# A nanobody against the ribosomal protein uL29

The binder covered a mostly helical stretch of bacterial uL29, a protein of the large ribosomal subunit. This surface ran from a group of acidic side chains, past a phenylalanine and an arginine, to a patch of nonpolar residues and glutamines.

Target sequence: MTKVSEFRDLSDDNLRQRELELDDEVFRLRIQKSMGQLDSPRKLRETRRDLARVKTVLREHEGDPGAAAGEAGDAADE

Starting nanobody: QVQLQESGGGLVQAGSSLRLACAATGSIIKILAWGWYRQAPGKQRGMVAIIFDDGVTLYADSVKGRFTISRDNAKNTVYLQMNSLKPEDTATYYCHARVRLPSGGRLVLAHYWGQGTQVTVSS

Backbone model:
């Protein structure tokens, strides 16, 4: 699990790359969960949190005053 | 705009083999994952197999050892080889793709589904 302050040290290009990586990892973990093959439910939760943190930092850099910490619509698919 | 088109379904006897194919057309930067899903009447759609962009595959327990997912990146096509078919494999099979597209000057992720192809396995 990565603290939000560590994401704030990254450039926008690095944040967007990290966003794509986390989004792919969330997708892979969701697939494993749906097939009953997920070894670590904690890993899925932590990865979803990291993805939400990256999205929050990106919105802050774009000056979006409506950004909320911790949630992304696509990642909340439960 | 992406479209998926399945082919290869049909009616076969138990123990037979079928090969499904699904081709993607449209403006695609990258296909991040291909999946095959199936839905029998009165049941929810369930995942059968998935192949990720790095070549890692996952299979439902009910099809492991009998089904093989593969892809041809040059043709934007995914395949499902189905061996030793059983009556319980009877379902509509759907192709799914998770893709990266350009939108408004940035990259977005999208999911697309085919219309489905019927596979019927008689005993």
């Amino acid at each position: 699990m990565t603290k939000v302050s560590e994401f704030r040290d990254l450039s926008d290009d690095n944040l967007r790359q990290r966003e794509l990586e986390l989004d792919d990892e969330v997708f892979r973990l969701r697939i494993q969960k749906s097939m009953g093959q997920l070894d670590s439910p904690r890993k899925l939760r932590e990865t979803r949190r990291d993805l939400a943190r990256v999205k929050t930092v990106l919105r802050e850099h774009e000056g979006d005053p409506g950004a909320a910490a911790g949630e992304a619509g696509d990642a909340a698919d439960e | 705009q992406v479209q998926l088109q399945e082919s290869g379904g049909g009616l076969v006897q138990a123990g037979s083999s079928l090969r499904l194919a699904c081709a993607a057309t449209g403006s695609i930067i990258k296909i991040l994952a291909w999946g095959w899903y199936r839905q029998a009447p009165g049941k929810q759609r369930g995942m059968v197999a998935i192949i990720f962009d790095d070549g890692v595959t996952l299979y439902a327990d009910s099809v492991k050892g009998r089904f093989t997912i593969s892809r041809d990146n040059a043709k934007n096509t995914v395949y499902l080889q189905m061996n030793s078919l059983k009556p319980e494999d009877t379902a509509t099979y759907y192709c799914h793709a998770r893709v990266r597209l350009p939108s408004g000057g940035r990259l977005v992720l999208a999911h697309y589904w085919g219309q489905g192809t019927q596979v019927t396995v008689s005993s």

Residues are numbered sequentially along each chain, without an antibody numbering scheme. All structures and effects on binding were computed, and none was measured in a laboratory.

## L58Y

L58, in the binder's CDR2, lay against target Q32 and M35. With tyrosine there, my guess was that binding stayed about the same. The ring added contacts with I31 and Q37 and a hydrogen bond to Q32, but binder Y59 lost its backbone hydrogen bond to Q37, perhaps cancelling the gain. The starting design remained the running best.

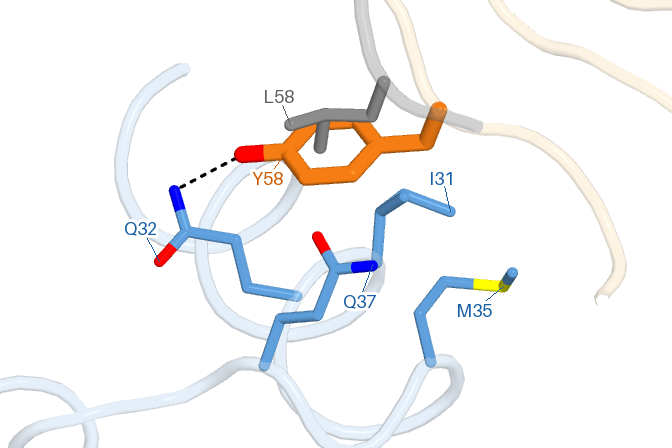
L58Y beside target I31, Q32, M35 and Q37, with the old side chain gray, the new one orange and target residues blue. Only one of the repeated predictions is pictured each time, with dashes for its possible hydrogen bonds; a bond that most other predictions lack is treated as absent in the text.

## D54L

D54, also in CDR2, formed a salt bridge with target R28. The model said that leucine weakened the interface. It found no reliable placement for this variant, probably because leucine could not pair with the arginine's charge. D54 stayed.

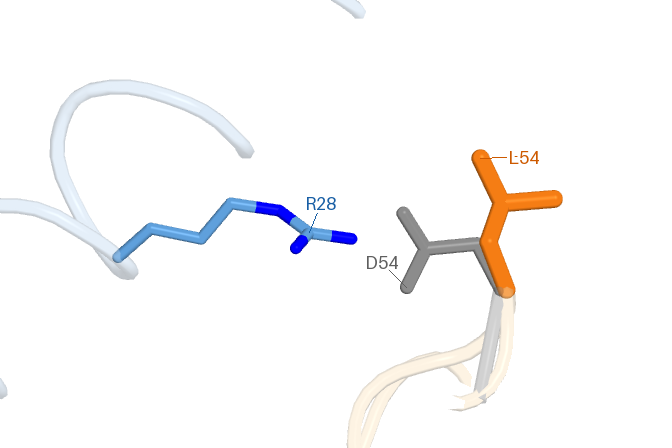
D54L, overlaid on the earlier pose, near target R28.

## F52D

The CDR2 ring of F52 rested on target F27 and R28. With aspartate in its place, predicted affinity fell. The binding geometry became uncertain, suggesting that a possible charge pair with R28 was no substitute for nonpolar packing. F52 was retained.

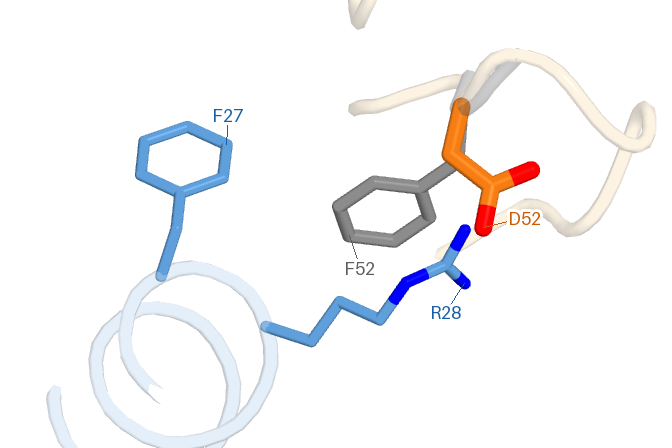
F52D, overlaid on the earlier pose, near target F27 and R28.

## L32F

L32, in the binder's CDR1, had no consistent contact with the target. Phenylalanine was expected to strengthen binding, and this variant became the running best. The ring reached target D24 and F27, plausibly filling space that leucine had left open. Binder R100 also gained a salt bridge with D24, while binder D53 lost both its bridge to R28 and its unfavorable proximity to D24.

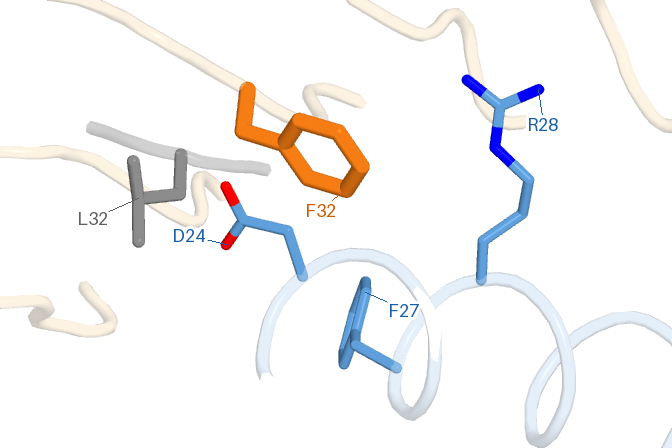
L32F beside target D24, F27 and R28.

## R100A

Alanine next replaced R100, the CDR3 residue now paired with target D24. The modelled interface weakened, and R100 was kept. No dependable complex emerged, consistent with the acidic patch needing a long, positively charged partner.

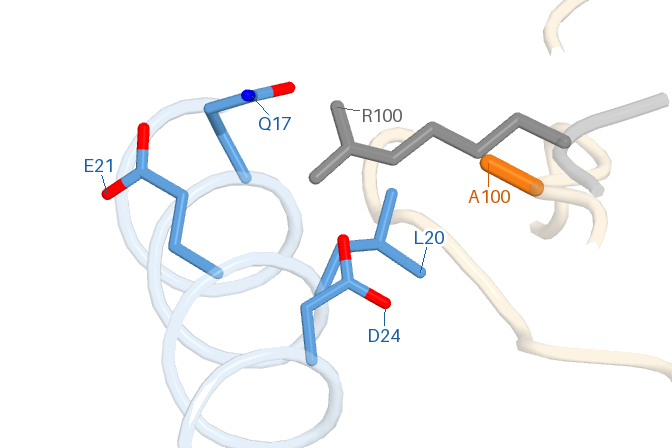
R100A, overlaid on the earlier pose, near target Q17, L20, E21 and D24.

## L58Y again

Binder L58, still against target Q32 and M35, was changed to tyrosine in the new running best. Predicted affinity stayed roughly where it was. The ring added packing on I31 and a hydrogen bond to Q32, but extra contacts at this position apparently counted for little. Leucine remained.

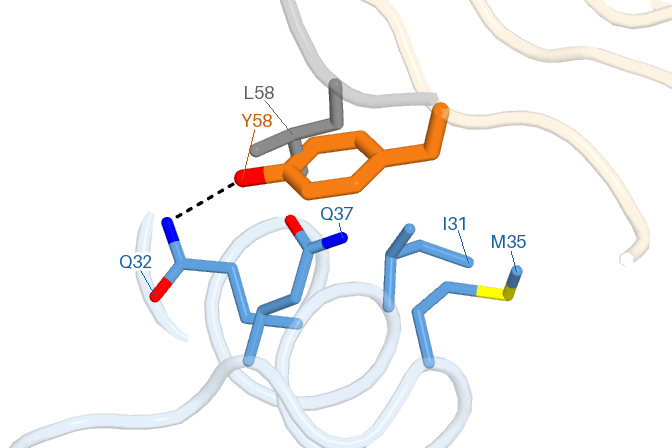
L58Y beside target I31, Q32, M35 and Q37.

## F52E

Binder F52, at this stage resting on target R28, was replaced by glutamate. My guess was that binding became much weaker, and the variant was dropped. The model could not settle on a pose. Even a longer acid seemed unable to replace a flat ring against the arginine.

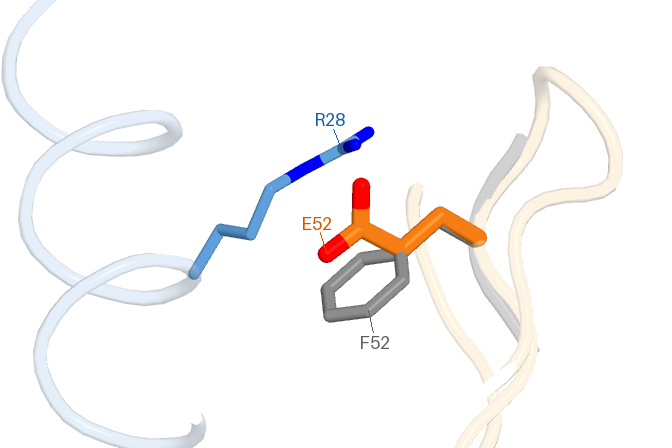
F52E, overlaid on the earlier pose, near target R28.

## H111N

H111, in CDR3, touched target F27. According to the model, asparagine left the interface about as strong as before. It made no lasting contact, so the histidine's packing was probably dispensable. The running best was unchanged.

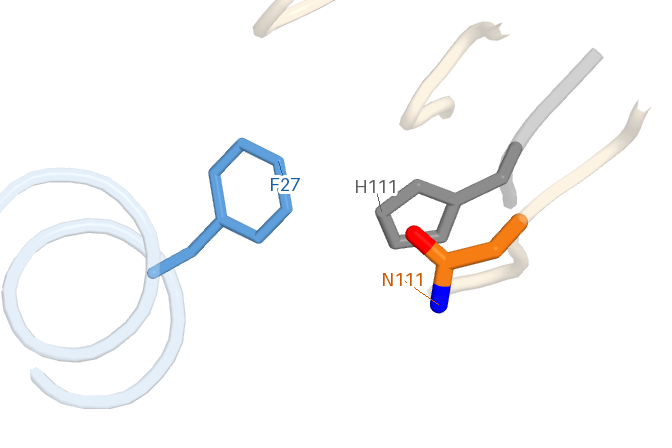
H111N beside target F27.

## F52Y

Tyrosine added only a hydroxyl to binder F52, the ring lying on target R28. With this replacement, computed affinity fell, and F52 stayed. The variant had no trustworthy pose. Taken with the two acids, this suggested a site that disliked polar groups, though the hydroxyl may simply have lacked room.

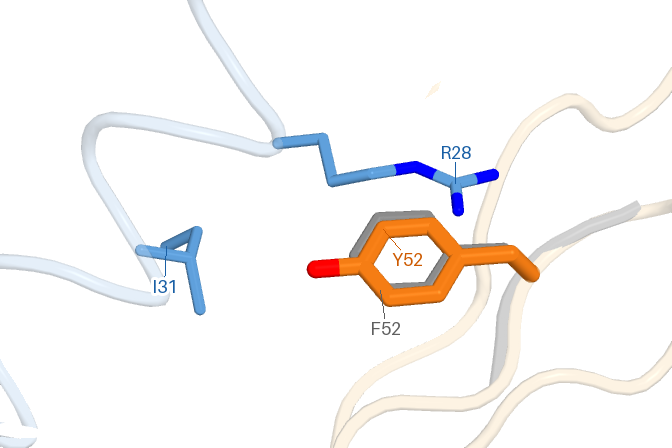
F52Y, overlaid on the earlier pose, near target R28 and I31.

## I50Y

I50, in CDR2, sat against target F27 and I31. Tyrosine was expected to strengthen binding greatly, and the variant became the running best. The ring kept the same partners, while binder F32 gained contact with target R28, M47 with S34 and F52 with I31. Binder A33 eased away from F27. The larger side chain probably filled the nonpolar center better and helped seat its neighbors.

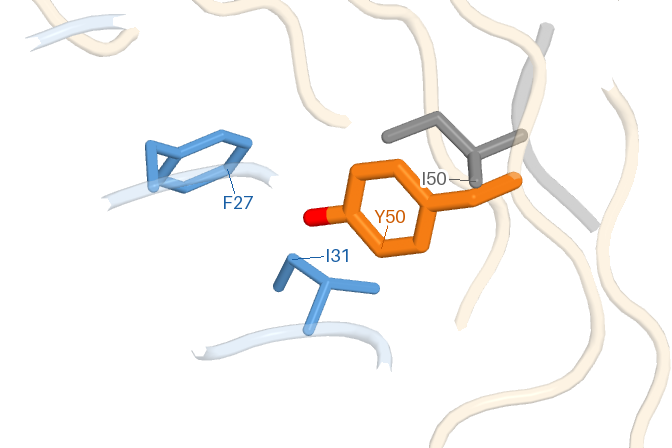
I50Y beside target F27 and I31.

## F32L

Binder F32, now spanning target D24, F27 and R28, was returned to leucine. The model indicated a weaker interface. Leucine only grazed D24, implying that the ring's reach still mattered alongside Y50. F32 was retained.

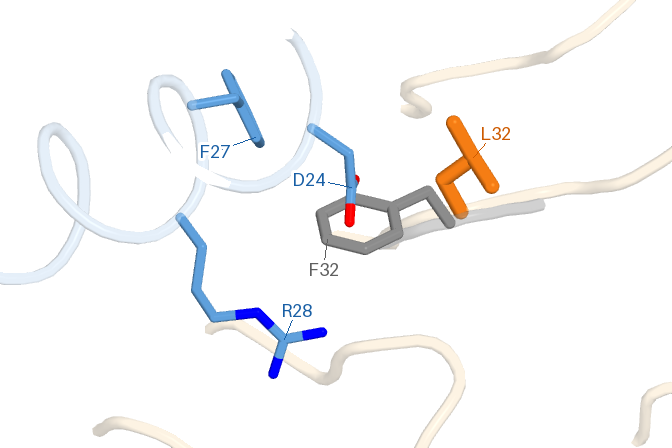
F32L beside target D24, F27 and R28.

## L58W

Tryptophan replaced binder L58 at its contact with target Q32 and M35. Predicted affinity dropped, and leucine stayed. The indole touched Q32 and Q37 but not M35. Since leucine and the tolerated tyrosine both packed on that methionine, losing it may have been the cost.

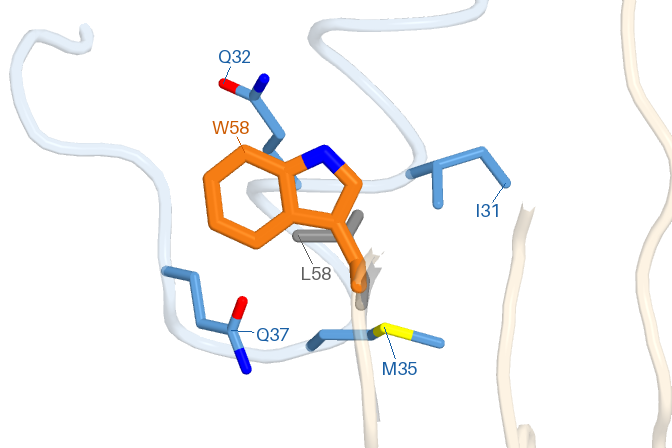
L58W beside target I31, Q32, M35 and Q37.

## Y50G

Glycine removed the side chain of binder Y50, which covered target F27 and I31. My guess was that this weakened binding. Position 50 lost its hold on the target, and binder M47 left S34, as might happen if a central cavity had opened. Y50 was kept.

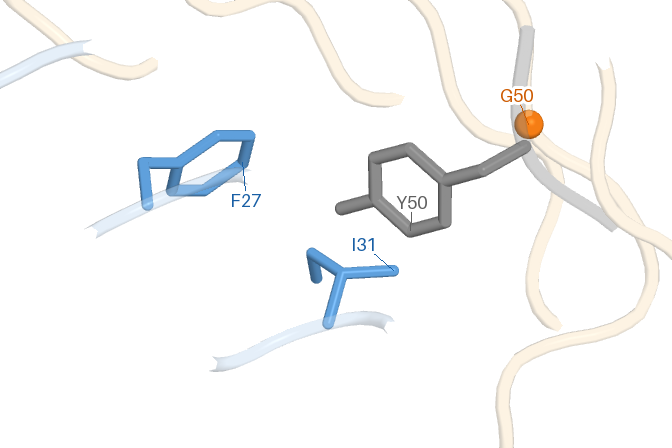
Y50G beside target F27 and I31.

## Y59E

Y59, in CDR2, hydrogen-bonded to target Q37 through the backbone. In the model, glutamate weakened the interface, so tyrosine remained. The backbone bond survived, and binder A33 and R98 even gained packing on target F27 and D23, respectively. The contacts did not explain the result.

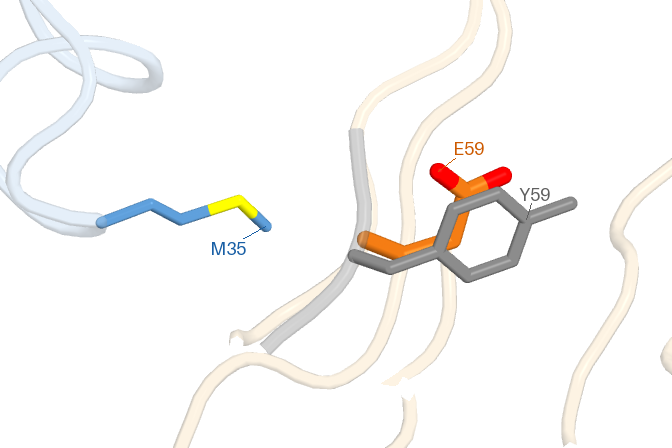
Y59E near target M35.

## A33R

A33, in CDR1, just brushed target F27. With arginine there, predicted affinity fell sharply, and the replacement was discarded. No convincing pose was found. A long, charged side chain probably could not fit among the rings gathered around F27.

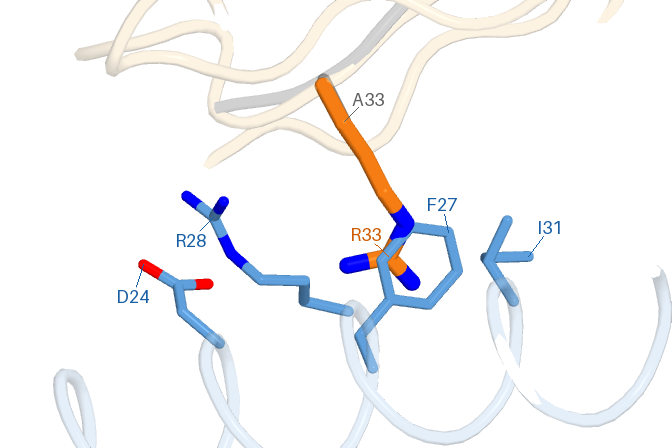
A33R, overlaid on the earlier pose, near target D24, F27, R28 and I31.

## L109N

L109, in CDR3, leaned on target L20 and D23. Asparagine was expected to strengthen binding, and this variant became the running best. Its amide hydrogen-bonded to D23, D24 and the backbone of L20. Binder R100 also bonded to that backbone and R98 packed on D23, although L107 lost contact with L20. A hydrogen-bond donor seemed to suit this acidic surface better than a hydrocarbon.

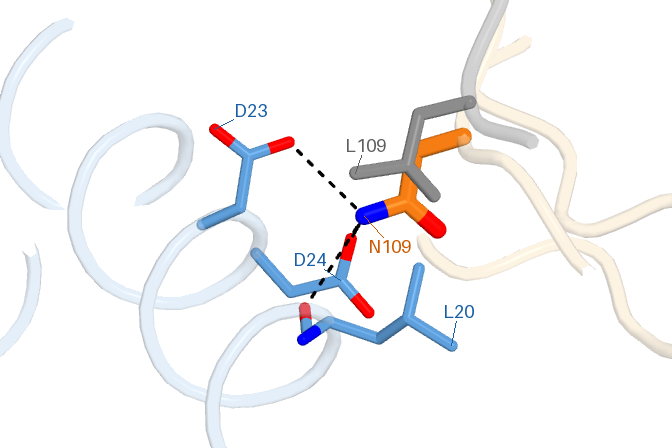
L109N beside target L20, D23 and D24.

## D53E

D53, in CDR2, was by now paired with target R28 again. The model said that the longer glutamate left interface strength essentially intact. It made no persistent contact, but binder K30 gained a salt bridge with target D24, possibly in compensation. D53 was retained.

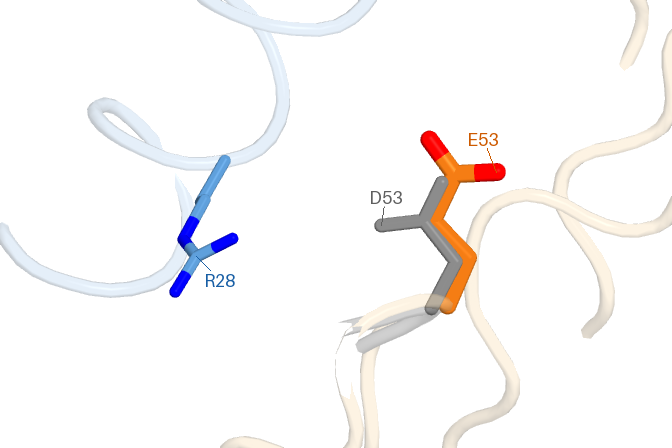
D53E beside target R28.

## F32L again

Binder F32, still on target D24, F27 and R28, was changed to leucine in the presence of N109. Computed affinity fell, and F32 stayed. Leucine reached only D24. Binder R106 gained contact with target R16, but R98 lost its packing on D23, and R100 and N109 lost their bonds to the L20 backbone. The ring may therefore have helped position CDR3 as well.

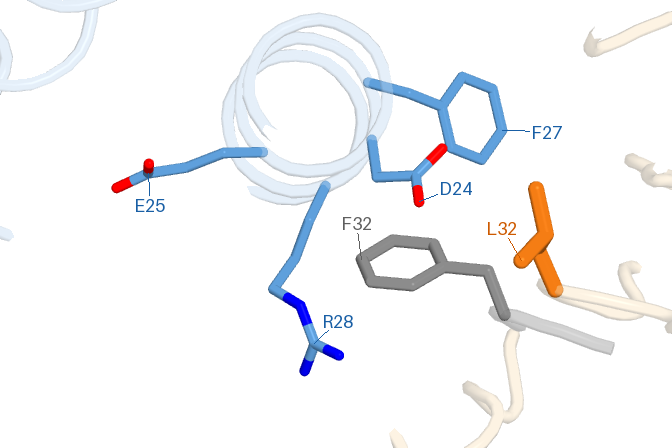
F32L beside target D24, E25, F27 and R28.

## V56K

V56, in CDR2, made only glancing contact with target R28. With lysine, my guess was that binding hardly changed. The new side chain also skimmed R28, while binder L58 gained contact with I31 and Q37. The position was probably too peripheral for like charges to matter, and valine remained.

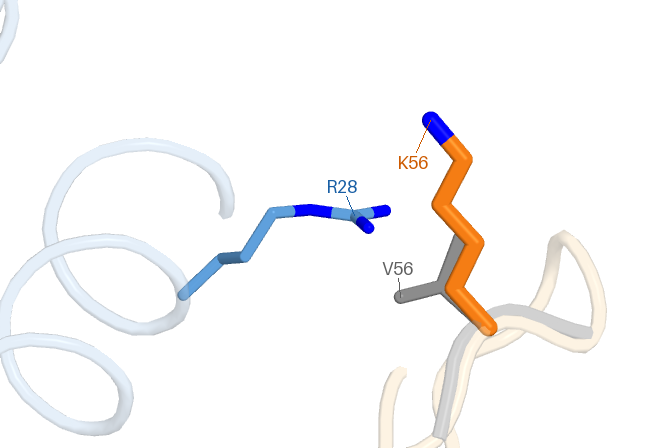
V56K beside target R28.

## What this target wants

The best design overall carried L32F, I50Y and L109N. It had a confidently modelled interface and was predicted to bind far better than the start.

Final nanobody: QVQLQESGGGLVQAGSSLRLACAATGSIIKIFAWGWYRQAPGKQRGMVAYIFDDGVTLYADSVKGRFTISRDNAKNTVYLQMNSLKPEDTATYYCHARVRLPSGGRLVNAHYWGQGTQVTVSS

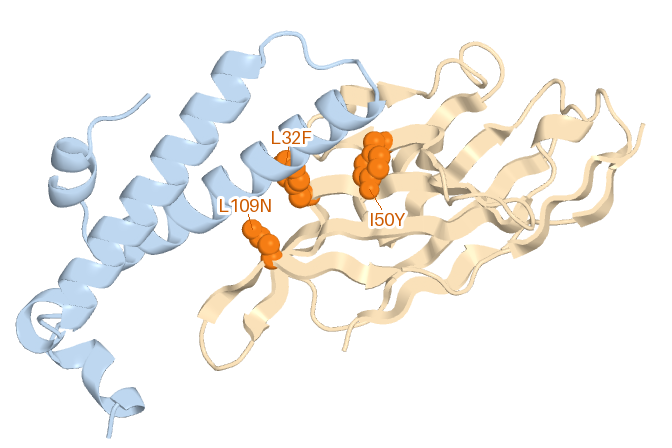
The final complex, with the target pale blue, the binder pale orange and side chains that differ from the start as orange spheres.

The predictions favored an aromatic center, with binder F32, Y50 and F52 together covering target F27, R28 and I31. Around it, they favored complementary polar groups: an acid at binder position 54 for R28, and arginine at 100 and asparagine at 109 for the acidic patch of D23 and D24. Binder R98 also bridged those acids, though it was never varied. At the other end, leucine or tyrosine at 58 suited target M35, and tyrosine at 59 was preferred to glutamate. Binder positions 53, 56 and 111 tolerated the replacements tried.

The predictions argued against shrinking the rings at 32 and 50, adding polar groups at 52, removing the charges at 54 and 100, and placing arginine at 33 or tryptophan at 58.